Designing a nanobody against the RCK domain of TrkA

An exposed strand flanked by helices poses a mixed chemical problem: backbone groups, hydrophobic side chains and charges lie close together, and a binder must compensate for the water it strips from each polar group. The site here is such a surface, on the N-terminal RCK domain of the potassium uptake protein TrkA from Haemophilus influenzae. All structures and outcomes below are computational predictions, judged at the interface rather than measured.

Target: YKRVMIVGGGNVAFGVAKRLENSCTVKLIERDSNRAQALAEKLPKTLVFNGDASDQNLLFEEHIESVDVFLSLSSDDEANIMSALLAKRLGAKKAMVLIQRIAYINLIQGGTIDIAV

Starting nanobody: DVQLVESGGGLVQPGGSLRLSCAASGFTFSNYAMGWFRQAPGKEREFIGAIDRSGDKTYYAISERGRFTISRDNSKNTLYLQMNSLRPEDTAVYYCAASRGLYVQMPREEYVRYWGQGTLVTVSS

Folding the sequences together gives this model.
Amino acid sequence: YKRVMIVGGGNVAFGVAKRLENSCTVKLIERDSNRAQALAEKLPKTLVFNGDASDQNLLFEEHIESVDVFLSLSSDDEANIMSALLAKRLGAKKAMVLIQRIAYINLIQGGTIDIAV
Amino acid sequence: DVQLVESGGGLVQPGGSLRLSCAASGFTFSNYAMGWFRQAPGKEREFIGAIDRSGDKTYYAISERGRFTISRDNSKNTLYLQMNSLRPEDTAVYYCAASRGLYVQMPREEYVRYWGQGTLVTVSS
Repeated sequence: YKRVMIVGGGNVAFGVAKRLENSCTVKLIERDSNRAQALAEKLPKTLVFNGDASDQNLLFEEHIESVDVFLSLSSDDEANIMSALLAKRLGAKKAMVLIQRIAYINLIQGGTIDIAV
Repeated sequence: DVQLVESGGGLVQPGGSLRLSCAASGFTFSNYAMGWFRQAPGKEREFIGAIDRSGDKTYYAISERGRFTISRDNSKNTLYLQMNSLRPEDTAVYYCAASRGLYVQMPREEYVRYWGQGTLVTVSS
């Protein structure tokens, strides 16, 4: 996989971006402007955007239709699920979500998006 | 439709000054970091500097220290480049650039979302 889009700026999102940024084209979307600035300073090869994963204009501008893997890695299970479903609808090849609640894992397992741990 | 249109280029003598403008349309200008690049014939495109979306912070390439000033007017959707003490080596096509990202990442061309057509600046005696 060459093109990765990540949603969220917490420890999981940072760790994934840090690991991938040397081998993939990594774009990261973070809602909070201060956190986005901090991430950009710590992730020299990752393209960091201050915005919202529900902003379809931002997603199209950054070529969501050409994204190989979309990763919803925020702390909000519902937002992660919704943004991953939107990403798939807009043409991302694969979408994965971080889910902490077991009930949501059973609900979405086997669907159009995959569960990340 | 998104457009970035540079203007103000032309012929100027060494030691002179020139002010470039970039008129933006088709997007919410105040949501974008803006920057300037230039390309001399036969050379790679070179980063000059960038300005954050509010206009409060600027970031310049080390080589352009003190001669060039970037500003913006969000009420007019316009980016500016003031160039002073011009030298023949400043001869290039000057490009306006826009990104939804952070201004400090603008030196990376893959970060730029929209490019202008460019305006030619020639510095010659």

Numbering runs sequentially along each chain, without an antibody scheme, and every residue cited from 100 upward belongs to the binder's CDR3. Initially this loop lies along the target strand around L47, V48 and F49, while binder Y32 and R53 hydrogen-bond to target E61 and N50, respectively. Each step modifies the incumbent, the best design so far.

1. Y111W enlarges a tyrosine that rests against target L47 and F49 and hydrogen-bonds to the V48 backbone. Predicted affinity increases sharply, and the variant becomes the incumbent. The tryptophan gives up that bond and covers target K45, T46 and L47, while R100 gains contact with target F49 and a salt bridge to E61. The broader ring and these adjustments probably outweigh the contacts lost by E110 and Y114.

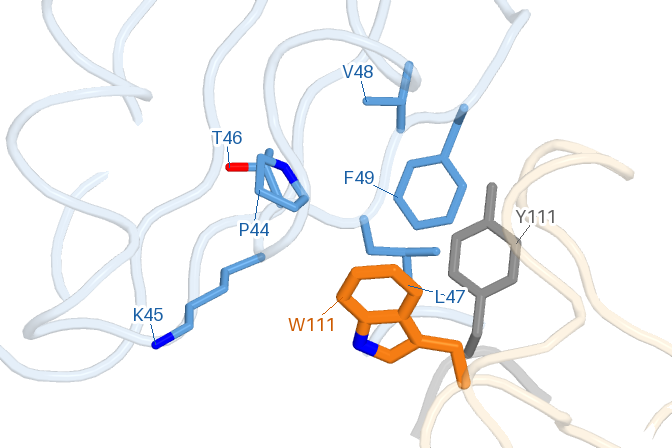
Y111W beside target P44 through F49, with the old side chain gray, the new one orange and target residues blue. Here and below, any dashes link polar atoms that lie close in one sampled model; some don't hold up in repeat predictions, and the text doesn't count them.

2. Y103L removes a hydroxyl that hydrogen-bonds to target Q37. The variant scores about level with the incumbent and is not kept. Leucine lies against target L47 and F49 instead, and binder R53 loses its bond to the target N50 backbone, suggesting an even trade of polar for nonpolar contact.

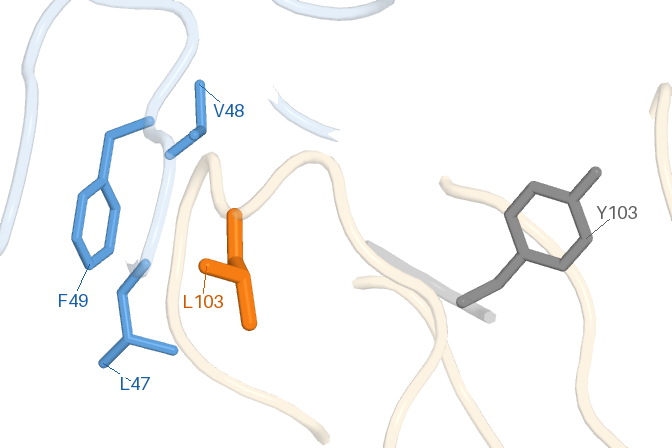
Y103L near target L47, V48 and F49, with the old binder superimposed on the new pose.

3. Y32L, G101D and W111F come together. Binder Y32 hydrogen-bonds to target E61, G101 grazes target L47 through F49, and W111 covers target K45 through L47. The calculation strongly disfavors the combination and yields no reliable pose. A carboxylate against hydrophobic side chains could be costly, but the three effects cannot be separated.

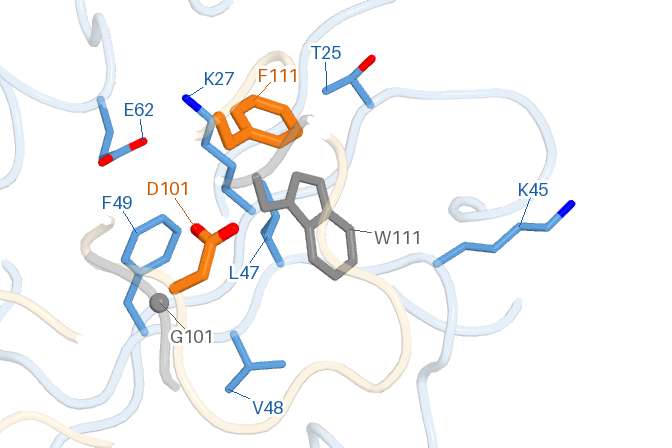
W111F and G101D, with target residues including K45, L47, V48 and F49.

4. L102F replaces a leucine that nestles against target A36, Q37 and V48 while its backbone pairs with that of V48. The variant scores far below the incumbent. It cannot be placed with confidence; perhaps the rigid ring is too bulky for the space between helix and strand.

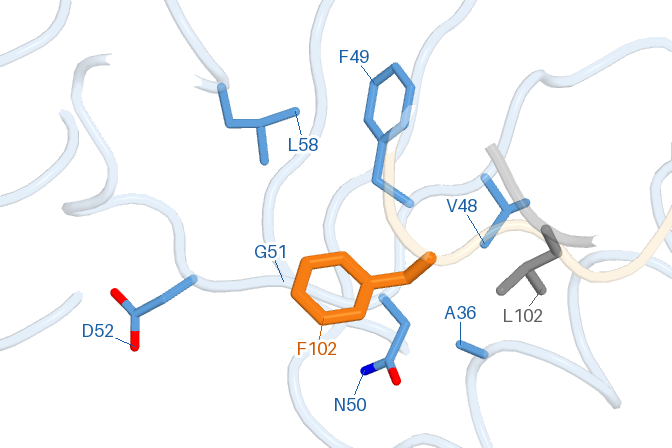
L102F overlaid on the earlier pose, near target A36, V48, F49 and N50.

5. Q105V shortens a glutamine that touches target A40, L47 and V48 and hydrogen-bonds to the backbone of T46 and V48. Predicted affinity decreases steeply. No dependable pose emerges, plausibly because valine has neither the reach nor the amide to satisfy those backbone groups.

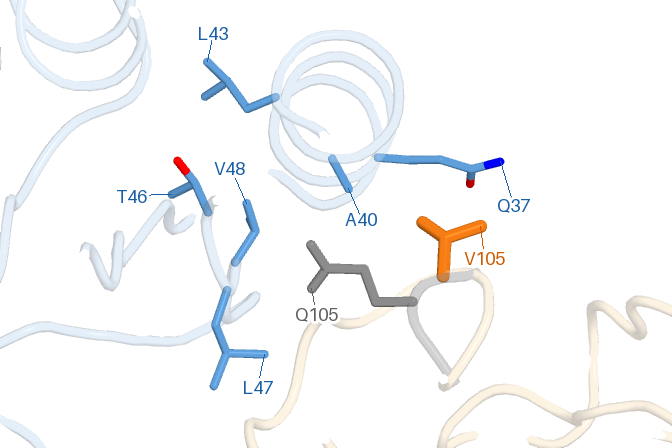
Q105V overlaid on the earlier pose, beside target A40, T46, L47 and V48.

6. R113L removes an arginine that leans on target E61 and hydrogen-bonds to its backbone. The modelled interaction gets much weaker, and the binding geometry becomes uncertain. This acidic patch probably suits a long, positively charged donor better than a hydrocarbon.

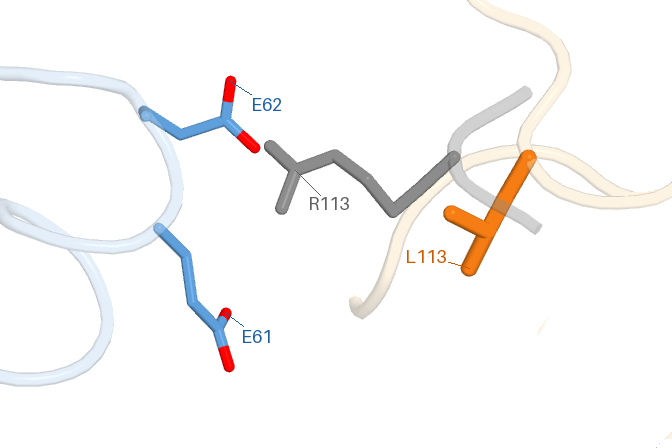
R113L with target E61 and E62.

7. V104I adds a carbon to a valine that only brushes target Q37 and A40. This scores above the incumbent and is carried forward. Isoleucine settles against target A40 and E41, so the extra length appears to close a gap at the helix surface.

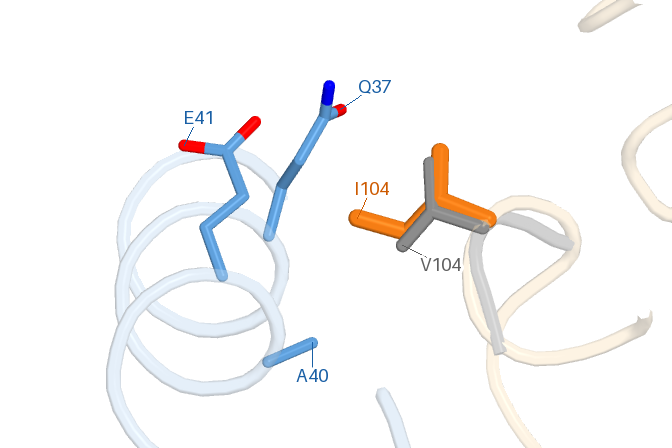
V104I facing target Q37, A40 and E41.

8. L102S puts a small polar residue in place of the leucine contacting target A36, Q37 and V48. Predicted affinity decreases, and the incumbent stands. Serine keeps the backbone bond to V48, binder K57 gains hydrogen bonds to target N34 and Q37, and Y103 meets Q37, but these apparently do not repay the lost leucine packing.

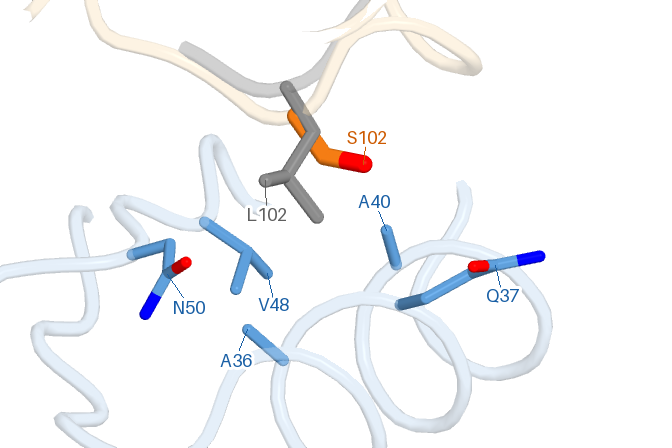
L102S among target A36, Q37, A40, V48 and N50.

9. Y103R, I104V and R113H are combined. Y103 skims target Q37, I104 rests on target A40 and E41, and R113 engages target E61 and forms a salt bridge with E62. The result scores far below the incumbent, without a trustworthy pose. Reversing step 7 and shortening the arginine are both plausible costs, though no substitution is isolated here.

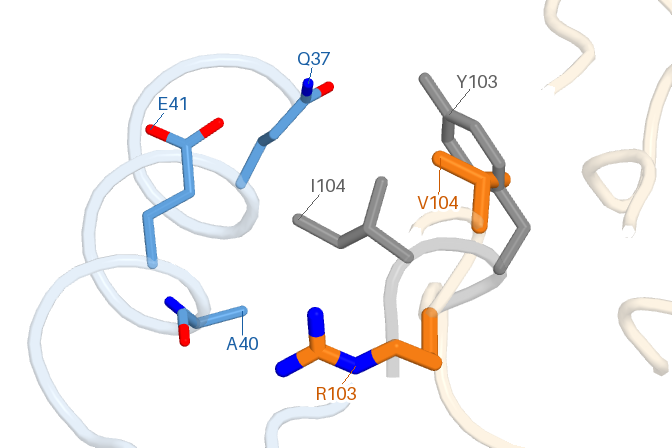
Y103R and I104V overlaid on the earlier pose, by target Q37, A40 and E41.

10. G101L adds a side chain where glycine makes only glancing contact with target L47, V48 and F49. It is strongly disfavored by the calculation. The pose shifts and the new leucine reaches only L47, while L102, R108 and W111 lose contacts with target Q37, P44 and T46, respectively. This version of the loop seems unable to absorb the bulk.

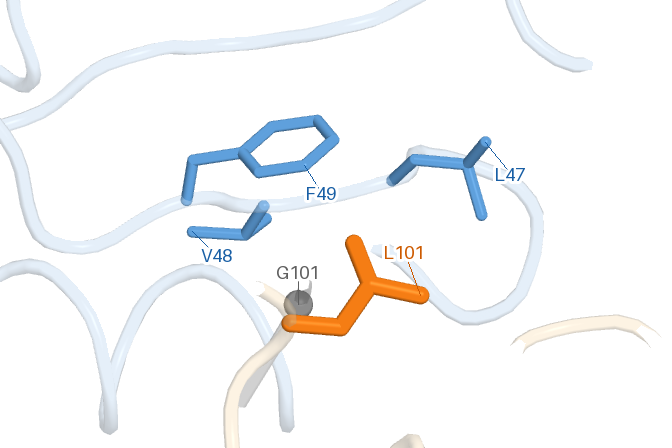
G101L opposite target L47, V48 and F49.

11. G101L, L102S and P107G together alter the glycine over the strand, the leucine against target A36, Q37 and V48, and a proline with no persistent target contact. The modelled interaction gets stronger, and all three enter the incumbent. L101 now spans target L47, V48 and F49, S102 retains the backbone pairing, and G107 still makes no steady contact. Binder K57 bonds to target N34 and Q37, and R100 gains a backbone bond to target N50 while losing its E61 salt bridge; Q105 also leaves target L47. Two substitutions disfavored singly are thus favored in this combination. Serine may make room for L101, and glycine may relax the loop, but P107G is never tested alone.

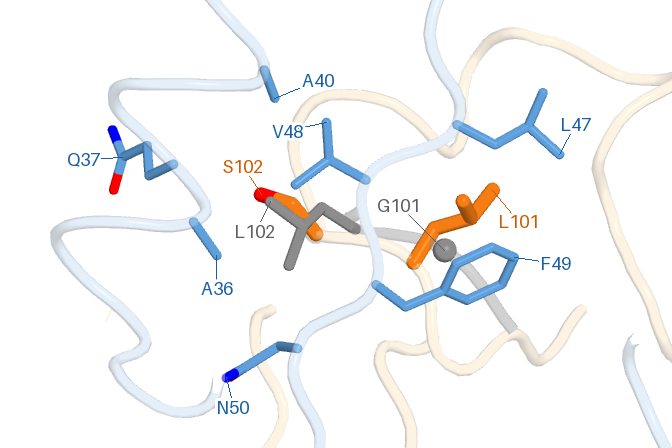
L102S and G101L with target A36, Q37, A40 and L47 through N50.

12. S102N changes a serine whose only contact is its backbone bond to target V48. Predicted affinity is essentially unchanged, so serine stays. Asparagine preserves that bond, touches target Q37 and hydrogen-bonds to N50, and binder R53 gains contacts with target S33 and N50. The added contacts bring no clear benefit, possibly because desolvating the polar groups offsets them.

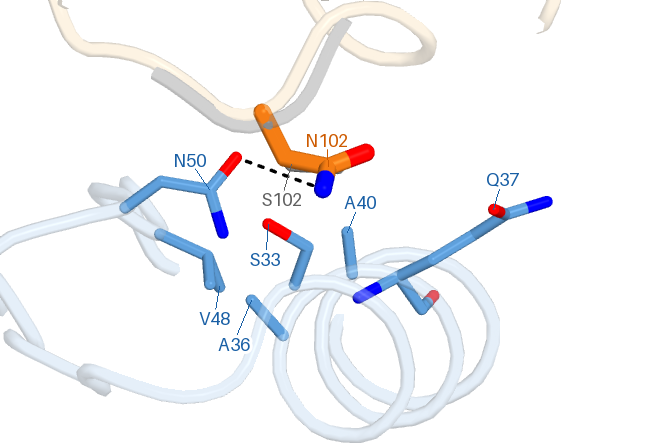
S102N near target S33, Q37, V48 and N50.

13. I104D introduces a charge where isoleucine lies across target Q37, A40 and E41. The modelled interaction weakens greatly, and no pose is well defined. Aspartate would both sacrifice nonpolar contact and approach the like charge of E41.

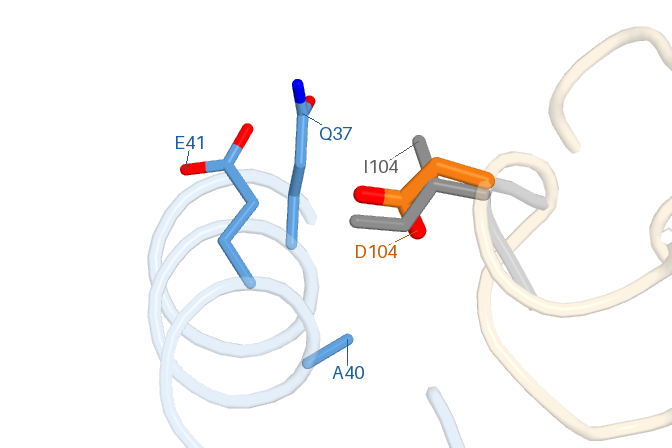
I104D overlaid on the earlier pose, against target Q37, A40 and E41.

14. S102L restores the original leucine at the position that pairs with the target V48 backbone. The variant scores far below the incumbent. Leucine recovers its contacts with target A36, Q37 and V48, and R100 its salt bridge to target E61. However, binder R100 and K57 lose their bonds to target N50 and N34, respectively, and binder Y32 no longer packs against E61. Read with steps 8 and 10, this suggests that adjacent leucines at 101 and 102 cannot both seat well, whether 107 is proline or glycine.

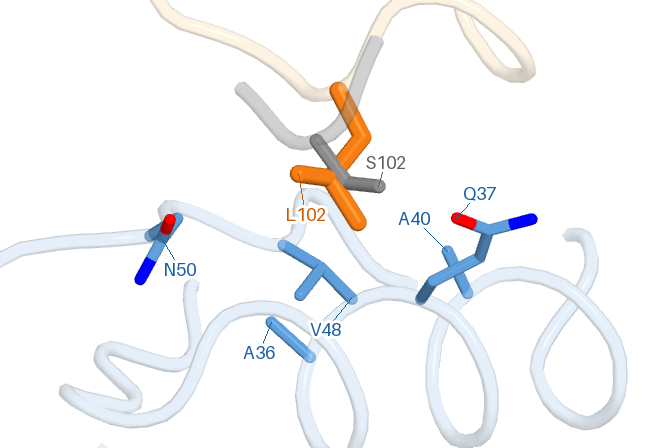
S102L among target A36, Q37, A40, V48 and N50.

15. Q105L exchanges the glutamine touching target A40 and V48, and bonded to the T46 and V48 backbone, for a hydrocarbon of similar size. Predicted affinity falls sharply, with no reliable placement. Since valine fares similarly, the missing amide is a likelier cause than size alone.

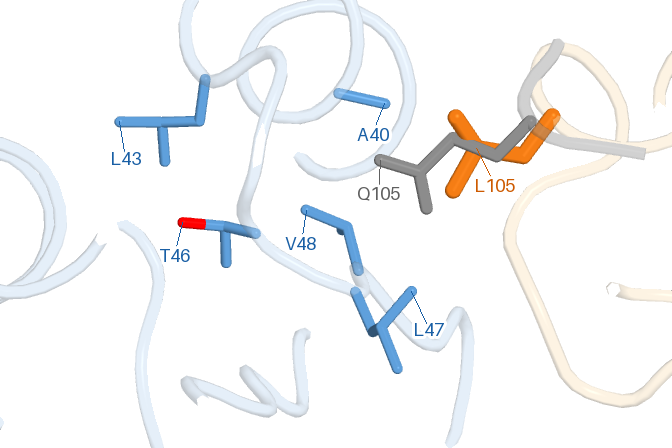
Q105L beside target A40, L43, T46, L47 and V48.

16. S102L, I104K and W111Y change the serine paired with target V48, the isoleucine on target Q37, A40 and E41, and the tryptophan over target K45 through L47. The calculation heavily disfavors the set. L102 touches target A36 and Q37, K104 trades packing for a salt bridge to target E41, and Y111 retains only target L47. Binder Y32, R100 and R108 also lose contacts. S102L is very costly by itself, so the lysine cannot be judged separately.

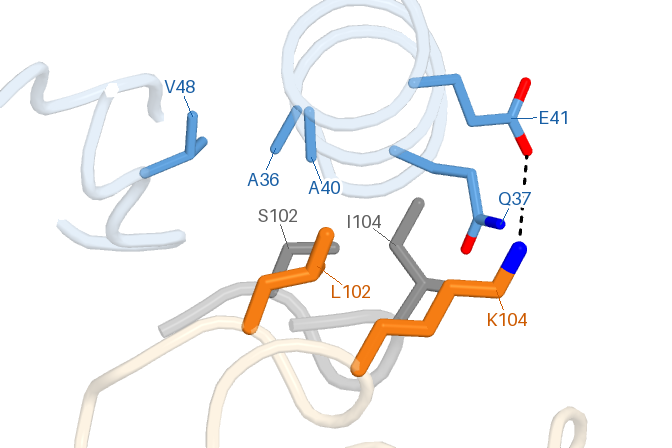
S102L and I104K with target A36, Q37, A40, E41 and V48.

The best design overall comes from step 11. It carries G101L, L102S, V104I, P107G and Y111W, scores far above the starting nanobody, and has a confidently predicted interface.

Final nanobody: DVQLVESGGGLVQPGGSLRLSCAASGFTFSNYAMGWFRQAPGKEREFIGAIDRSGDKTYYAISERGRFTISRDNSKNTLYLQMNSLRPEDTAVYYCAASRLSYIQMGREEWVRYWGQGTLVTVSS

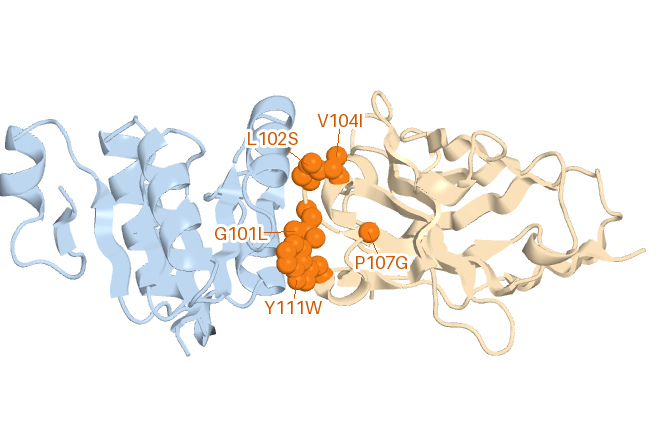
The final complex, with the target pale blue, the binder pale orange and side chains that differ from the start as orange spheres.

The predictions favor a CDR3 that satisfies the target strand's backbone while covering its hydrophobic side chains. The backbones of R100 and S102 pair with target N50 and V48, and Q105 supplies an amide for target T46 and V48. Around these bonds, the preferred side chains are tryptophan at 111 over target K45 through L47, isoleucine at 104 against the helix, and leucine at 101 over target L47 through F49. That leucine is favored only alongside a small polar residue at 102, serine or asparagine, in a loop that also carries G107. At the acidic rim, the best model uses arginines at 100 and 113 for target D55 and E62, and binder tyrosines at 32 and 114 for target E61.

The calculations argue against aliphatic replacements for Q105, leucine at 113, aspartate at 104, phenylalanine at 102, and leucines at both 101 and 102. Those two neighbors are best chosen together, since the predicted preference at one appears to depend on what occupies the other.